An antibody Fv against FK506-binding protein 2

The surface we are looking at is made mostly of loops, with aromatic, aliphatic and charged side chains beside a glycine-rich stretch of accessible backbone. It belongs to the FKBP-type PPIase domain of FK506-binding protein 2 from Kluyveromyces lactis. Every structure and binding effect here is computed, not measured.

The target: GDVVSVHYTGKLRDSGEIFDSSYNRGVPIQFKLGYSQVISGWDQGILGMCIGEGRTLHIPSELGYGSRGAGSVIPPDADLIFETELVDIQ

The starting Fv: VH: QVQLVQSGAEVKKPGASVKVSCKASGYTFTDFQIHWVRQAPGQGLEWMGRIFAKQGNTKYAPRLQDRVTMTRDTSTSTVYMELSSLRSEDTAVYYCARGTWYGLDYWGQGTTVTVSS VL: DVVMTQSPLSLPVTLGQPASISCKSSQSLELNQGNNLLNWFQQRPGQSPRRLIYWASNRDSGVPDRFSGSGSGTDFTLKISRVEAEDVGVYYCMQFDWESSTFGQGTRLEIK

Predicted starting complex, target first:
């Protein structure tokens, strides 16, 4: 239920290709944890993190973008890896 | 500053091939896709395909897949699009554009290809 | 294939008046997180396309605030609150997915 601020780098597991990073924008993403504002792999994987903790999330496609994929950069059935850092809890 | 600089105009006869280059600068070339989009005179934009710069894998529009080949040279940060068996209908301006999670953000200046007998 | 349909195809507008362009897709462009994978481009006469809007509603850097995007799912709108002479050109919506990218037919904006 907390609002969290998270820095991240997301990449495809199979190729290692980076598709998005909050570090390139210089501002972490903010969202309400557990409220499906992010992919379910994030809601599950970030739960219980401490401020300042880094965590590597290995997200199977069903907890990510599934059989549809996302845009031109995330194929159908893609497994994802996110390098995350929890920077704040409000 | 992200820049995509394309090779110069081409005049070709039907049945020939054309190879257009797109040199990227101002970003890490291997982290992004390059897409090719063409525009016939007085007409709209037509997507031709894309190449992933890191692995070199491609996806082509079905209408063109038998005639288009895209390659890249990571040492020069350059993408190439080759279209074979040219027809008069292939007369167009050919654009390269950088593809990201957010879509197509930066475009080349365009390369005019004229196919005439 | 995803089909993108724009209306109107020709849009004469009086300087200083608002303009609105519709874009409809044959399939939903919405991601699971409520984001929509749609770009809007402006192509001025003789120039390359320039992105105005990404993800349906986010203005690109350097795009005047009179441009705004809205919509979700299959229905999207680009609005210009007060048309200026420099806005003359053709406007395209574009969807992008793993299989292909697809453009609308274009909307030619002219000053009448």
């Amino acid at each position: 239920g907390d609002v969290v601020s998270v820095h991240y780098t997301g990449k495809l597991r199979d190729s290692g290709e980076i598709f998005d990073s909050s570090y390139n924008r210089g501002v972490p993403i903010q969202f309400k944890l557990g409220y499906s504002q992010v992919i379910s792999g994030w809601d599950q994987g970030i739960l219980g993190m401490c401020i300042g903790e880094g965590r590597t999330l290995h997200i199977p496609s069903e907890l990510g973008y599934g059989s549809r994929g996302a845009g031109s950069v995330i194929p159908p059935d893609a497994d994802l890896i996110f390098e995350t850092e929890l920077v704040d809890i409000q | 500053q992200v820049q995509l600089v394309q090779s110069g105009a081409e005049v070709k006869k039907p049945g020939a091939s054309v190879k257009v280059s797109c040199k990227a600068s101002g970003y890490t070339f291997t982290d992004f896709q390059i897409h090719w989009v063409r525009q016939a005179p007085g007409q709209g934009l037509e997507w031709m395909g894309r190449i992933f710069a890191k692995q070199g894998n491609t996806k082509y529009a079905p209408r063109l897949q038998d005639r288009v080949t895209m390659t890249r040279d990571t040492s020069t940060s350059t993408v190439y699009m080759e279209l074979s068996s040219l027809r008069s209908e292939d007369t167009a301006v050919y654009y390269c554009a950088r593809g990201t999670w957010y879509g197509l953000d930066y475009w080349g200046q365009g390369t005019t290809v004229t196919v005439s007998s | 294939d995803v089909v993108m349909t724009q209306s109107p195809l020709s849009l004469p507008v009086t300087l200083g008046q608002p303009a609105s362009i519709s874009c409809k897709s044959s399939q939903s462009l919405e991601l699971n997180q409520g984001n929509n994978l749609l770009n809007w481009f402006q192509q001025r006469p003789g120039q390359s396309p320039r992105r105005l809007i990404y993800w349906a509603s986010n203005r690109d850097s350097g795009v005047p605030d009179r441009f705004s995007g809205s919509g979700s799912g299959t229905d999207f709108t680009l609005k210009i609150s007060r048309v200026e002479a420099e806005d003359v050109g053709v406007y395209y919506c574009m969807q992008f997915d793993w299989e292909s990218s697809t453009f609308g037919q274009g909307t030619r904006l002219e000053i009448k």

Numbering is sequential along each chain. Binder residues carry the label VH or VL, and unlabelled residues are the target's. At the start, VH Q33 and VL W98 meet the loop from G71 to P76, VH W101 sits among mostly hydrophobic residues, and VH Y102 hydrogen-bonds to D20 and R25.

1. We begin with VH W101F and VL Q33L. The tryptophan, in CDR-H3, rests against F19, D20, Y65, A70, V73 and I74; the glutamine, in CDR-L1, touches Q37 and V38 and hydrogen-bonds to Y65. The calculation favors the pair, which becomes the running best. Phenylalanine keeps the tryptophan's partners except F19, while leucine only grazes S36. These reduced contacts do not explain the gain, and neither substitution can take sole credit.

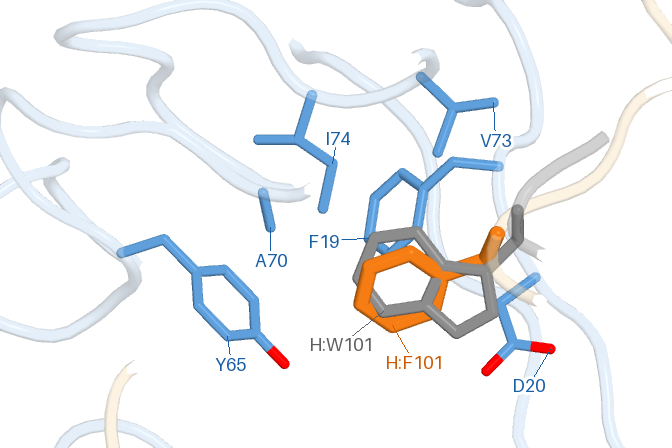
VH W101F, with the old side chain gray, the new one orange, and target residues including F19, Y65 and V73 blue. Dashes in these pictures mark polar contacts in a single prediction; the discussion ignores those that don't recur across predictions.

2. Next come VH H35K and VL L33H, replacing residues that just brush S72 and S36, respectively. This candidate is strongly disfavored by the calculation. No reliable pose emerges, so we cannot trace the loss to either substitution.

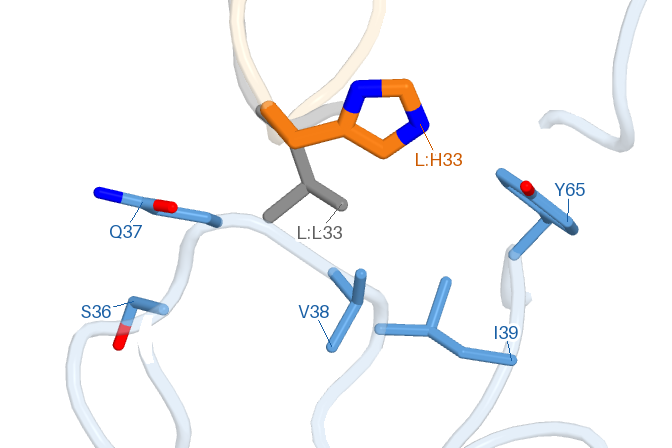
VL L33H, laid onto the earlier design's pose, near S36, V38 and Y65.

3. VL L31D puts a carboxylate where leucine lies against Y65 and A70. It is predicted to improve binding, and we carry it forward. Aspartate makes only light contact with Y65 and R68 through A70. Elsewhere, VH D31 and VH F32 gain N24 and the backbone of VH Q55 bonds to E17, while VH R50 and VH Y102 lose some packing. The benefit may come from the whole Fv settling differently.

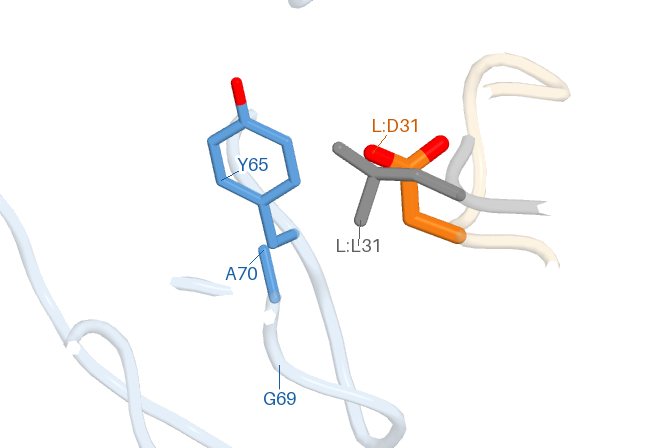
VL L31D beside Y65, G69 and A70.

4. Now take VH K54H with VL N32S. The lysine skims G16 and E17, while the asparagine leans on Y65 and hydrogen-bonds to the backbone of G64. Together they are predicted to impair binding severely, and the Fv cannot be placed with confidence. Serine may be too short to reach G64, though the histidine could also be responsible.

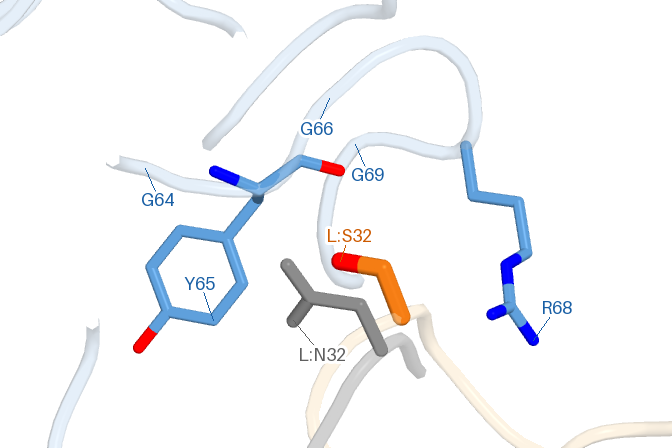
VL N32S, overlaid on the earlier design's pose, with G64, Y65 and R68.

5. This candidate combines VH A53P, where alanine scarcely reaches E17, with VL L33D, where leucine now nestles against V38 and I39. The calculation heavily disfavors it. Proline has no stable target contact; aspartate hydrogen-bonds to Y65 and the backbone of I39; and VH contacts with N24 and E17 are lost. The new bonds may not repay the cost of putting a charge beside hydrophobic side chains, and proline may distort CDR-H2.

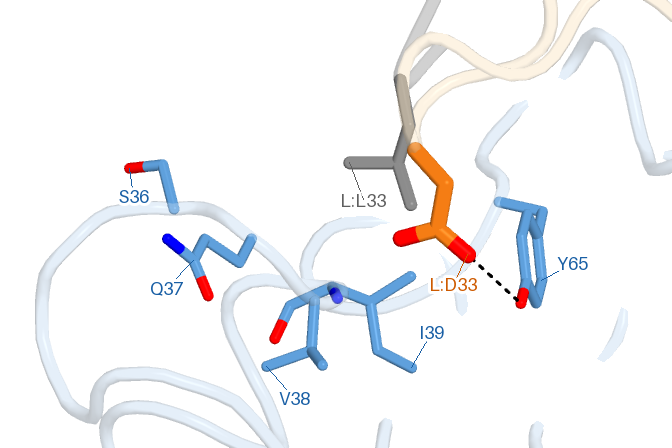
VL L33D beside V38, I39 and Y65.

6. VH D31G removes a CDR-H1 side chain that touches I18 and hydrogen-bonds to N24. Predicted binding is greatly impaired. The Fv adopts a different pose, with glycine faintly contacting H7, G26 through P28, and V87. The aspartate plausibly helps fix the orientation, and glycine may also loosen the loop.

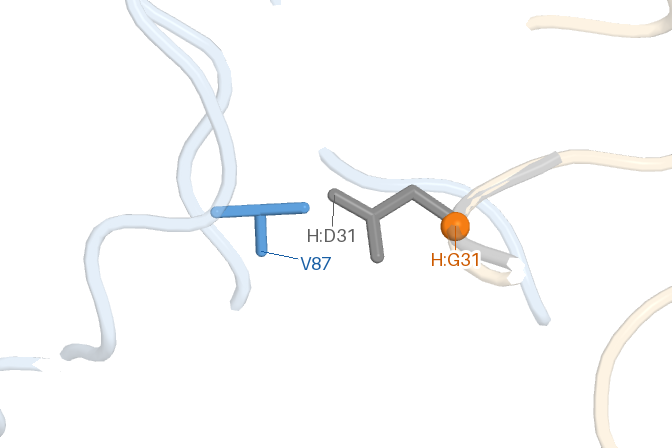
VH D31G near V87, with the old binder laid onto the new pose.

7. Here two rings are replaced, through VH F52R and VH F101S. The first lies against E17 and V73, the second against D20, Y65, A70, V73 and I74. The pair is strongly disfavored by the calculation and yields no dependable pose. Serine probably leaves a hydrophobic patch uncovered, but we cannot separate that from the arginine's effect.

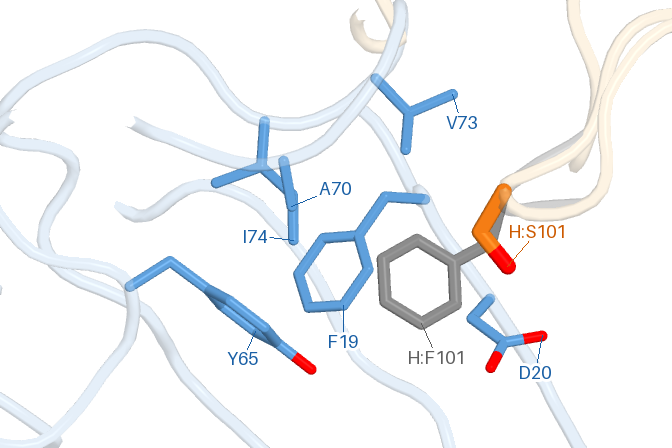
VH F101S, placed on the earlier design's pose, among Y65, V73 and I74.

8. VL L33W enlarges the leucine that sits on V38 and I39. The calculation disfavors it by a wide margin. Tryptophan keeps both partners, adds S40 and Y65, and bonds to the backbone of G64. Its neighbor VL N32, however, gives up its own G64 bond and Y65 packing, bonding to the Y65 backbone instead. The large ring seems to gain contacts at a neighbor's expense.

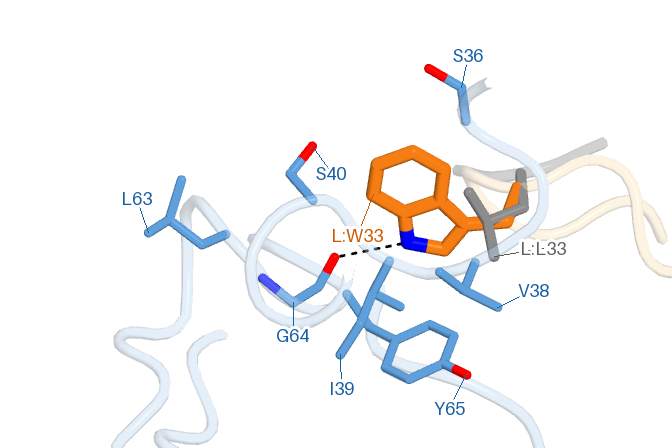
VL L33W with V38, I39, S40, G64 and Y65.

9. In CDR-H3, VH T100F replaces a threonine that only skirts S72 and V73. It is predicted to impair binding substantially. The ring presses against D20 and V73, and although some contacts form elsewhere, VH D31, VH F32 and VH Q33 lose packing against I18, N24 and V73, respectively. Extra bulk here may unsettle the surrounding fit.

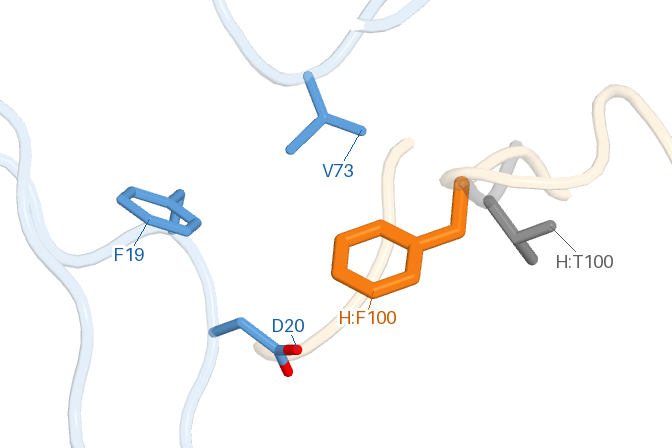
VH T100F near F19, D20 and V73, with the old binder superimposed on the new pose.

10. Consider VH Q33M with VL N32Y. The glutamine touches V73 and hydrogen-bonds to both the backbone and side chain of S72; the asparagine holds G64 and Y65. The calculation sharply disfavors this candidate and gives no trustworthy pose. Losing two well-placed amides is a likely cause, though their shares are unknown.

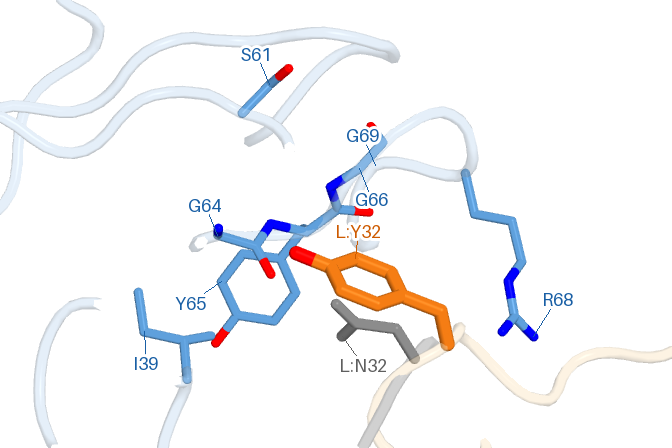
VL N32Y, set onto the earlier design's pose, near I39, G64 and Y65.

11. VH F101Y adds a single hydroxyl to the ring facing D20, Y65, A70, V73 and I74. This is predicted to impair binding greatly, leaving the pose uncertain. Since the larger tryptophan fits here in the starting design, size alone is an unlikely explanation. Perhaps the hydroxyl points where it finds neither room nor a partner.

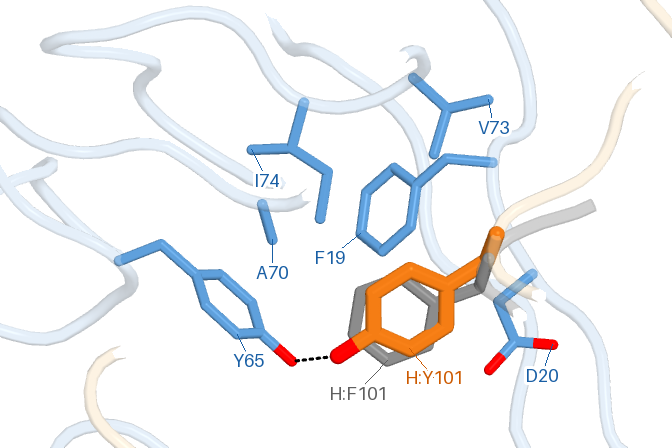
VH F101Y with D20, Y65, V73 and I74.

12. In CDR-H2, VH Q55S shortens a glutamine that rests on E17 and bonds to it through its own backbone. The substitution is favored by the calculation and joins the running best. Serine keeps that bond and adds one from its hydroxyl, while VH K54 gains a bond to the backbone of G16. This closer polar fit apparently outweighs some packing lost elsewhere.

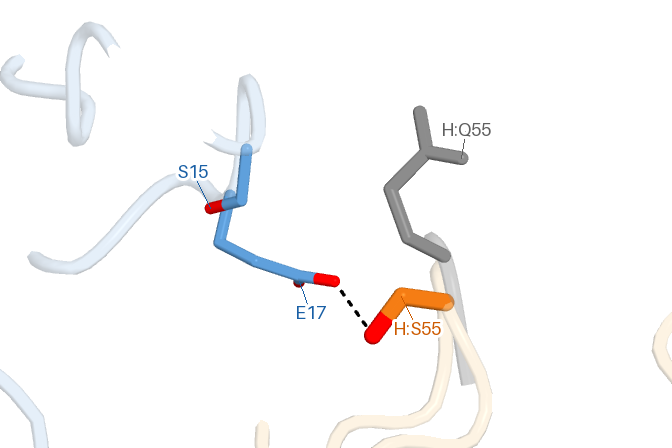
VH Q55S beside S15 and E17.

13. VH T100Y and VH Y102S in effect move a tyrosine along CDR-H3. The threonine lightly touches S72 and V73, while the existing tyrosine lies against D20 and R25 and hydrogen-bonds to both. The move is strongly disfavored by the calculation. The new tyrosine bonds to D20, but serine finds no lasting contact. Leaving R25 unattended may hurt, as may bulk at VH position 100, in line with candidate 9.

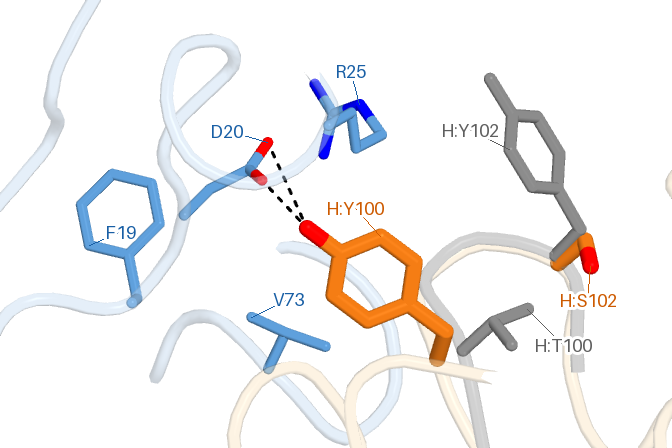
VH T100Y and VH Y102S near D20 and R25, with the old binder laid onto the new pose.

14. We turn to VL L37H and VL F96L, where leucine contacts A70 and phenylalanine contacts G71. The pair is predicted to improve binding, and both substitutions are kept. Histidine spans A70 and G71, and the new leucine meets S72, which VL W98 releases. VH F101 regains A70, and VL D31 settles against Y65 and A70. Together they may follow the target loop's shape more closely.

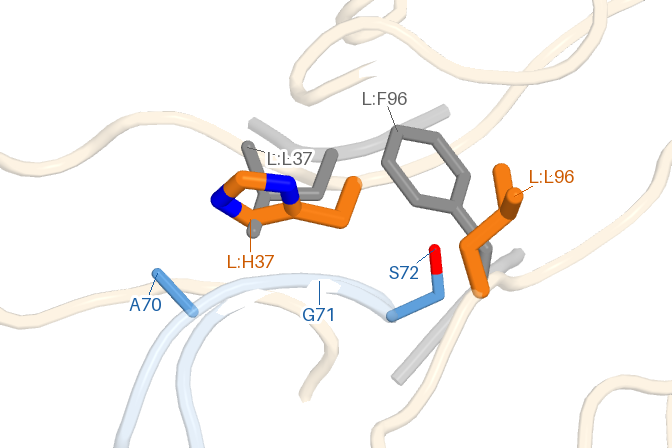
VL L37H and VL F96L along A70, G71 and S72.

15. VH N57T comes with VL W98M. The asparagine hardly touches E17; the tryptophan covers L12, V73, I74 and P75 and makes a backbone-to-backbone hydrogen bond with G71. Predicted binding is badly impaired. Threonine stays marginal, and methionine keeps the backbone bond, V73 and P75 but loses L12 and I74. A slender chain probably cannot replace the broad ring, although the threonine may contribute too.

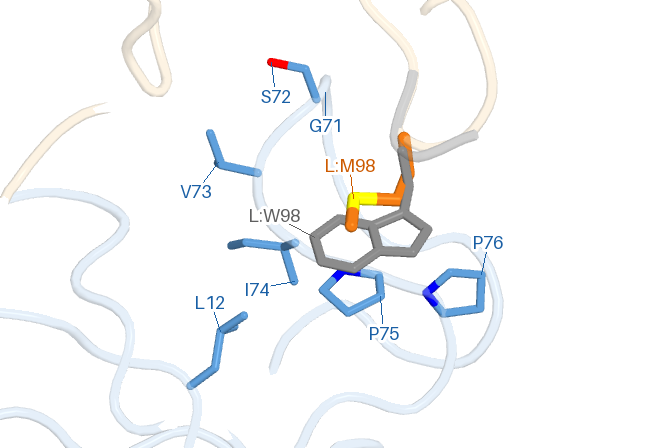
VL W98M with L12, G71, V73, I74 and P75.

The best design overall is therefore candidate 14, which the calculation strongly favors over the start. It carries VH Q55S, VH W101F, VL L31D, VL Q33L, VL L37H and VL F96L.

Its sequence: VH: QVQLVQSGAEVKKPGASVKVSCKASGYTFTDFQIHWVRQAPGQGLEWMGRIFAKSGNTKYAPRLQDRVTMTRDTSTSTVYMELSSLRSEDTAVYYCARGTFYGLDYWGQGTTVTVSS VL: DVVMTQSPLSLPVTLGQPASISCKSSQSLEDNLGNNHLNWFQQRPGQSPRRLIYWASNRDSGVPDRFSGSGSGTDFTLKISRVEAEDVGVYYCMQLDWESSTFGQGTRLEIK

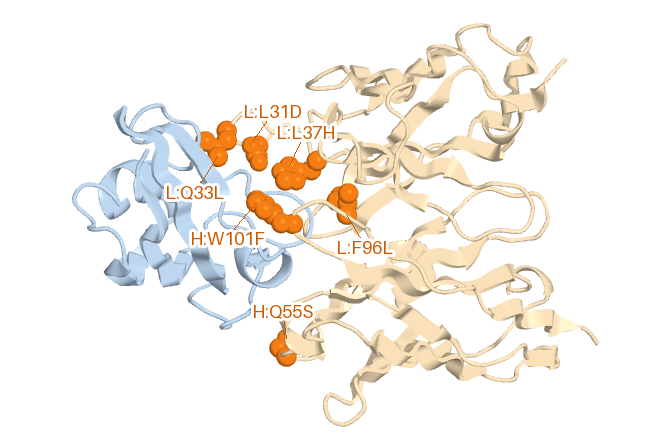
The final complex, with the target pale blue, the binder pale orange, and side chains that differ from the start as orange spheres.

So what does this target want? At the center, the predictions favor aromatic cover: VH F101 against Y65, A70, V73 and I74, and the broad VL W98 over L12 and V73 through P75. Along A70 to S72, they favor the amide of VH Q33 for hydrogen bonding, with VL H37 and VL L96 together for packing.

Around that center, they favor polar groups of suitable reach: VH D31 for N24, the short VH S55 for E17, VH Y102 for D20 and R25, and VL N32 for the backbone of G64. In CDR-L1, they prefer aspartate to leucine at VL position 31, and a medium-sized hydrophobic residue, VL L33, beside V38 and I39.

The predictions argue against a ring hydroxyl at VH position 101, glycine at VH position 31, and bulky rings at VH position 100 or VL position 33. Paired substitutions also suggest avoiding charge beside V38 and I39. Above all, they favor new contacts that leave the main anchors in place.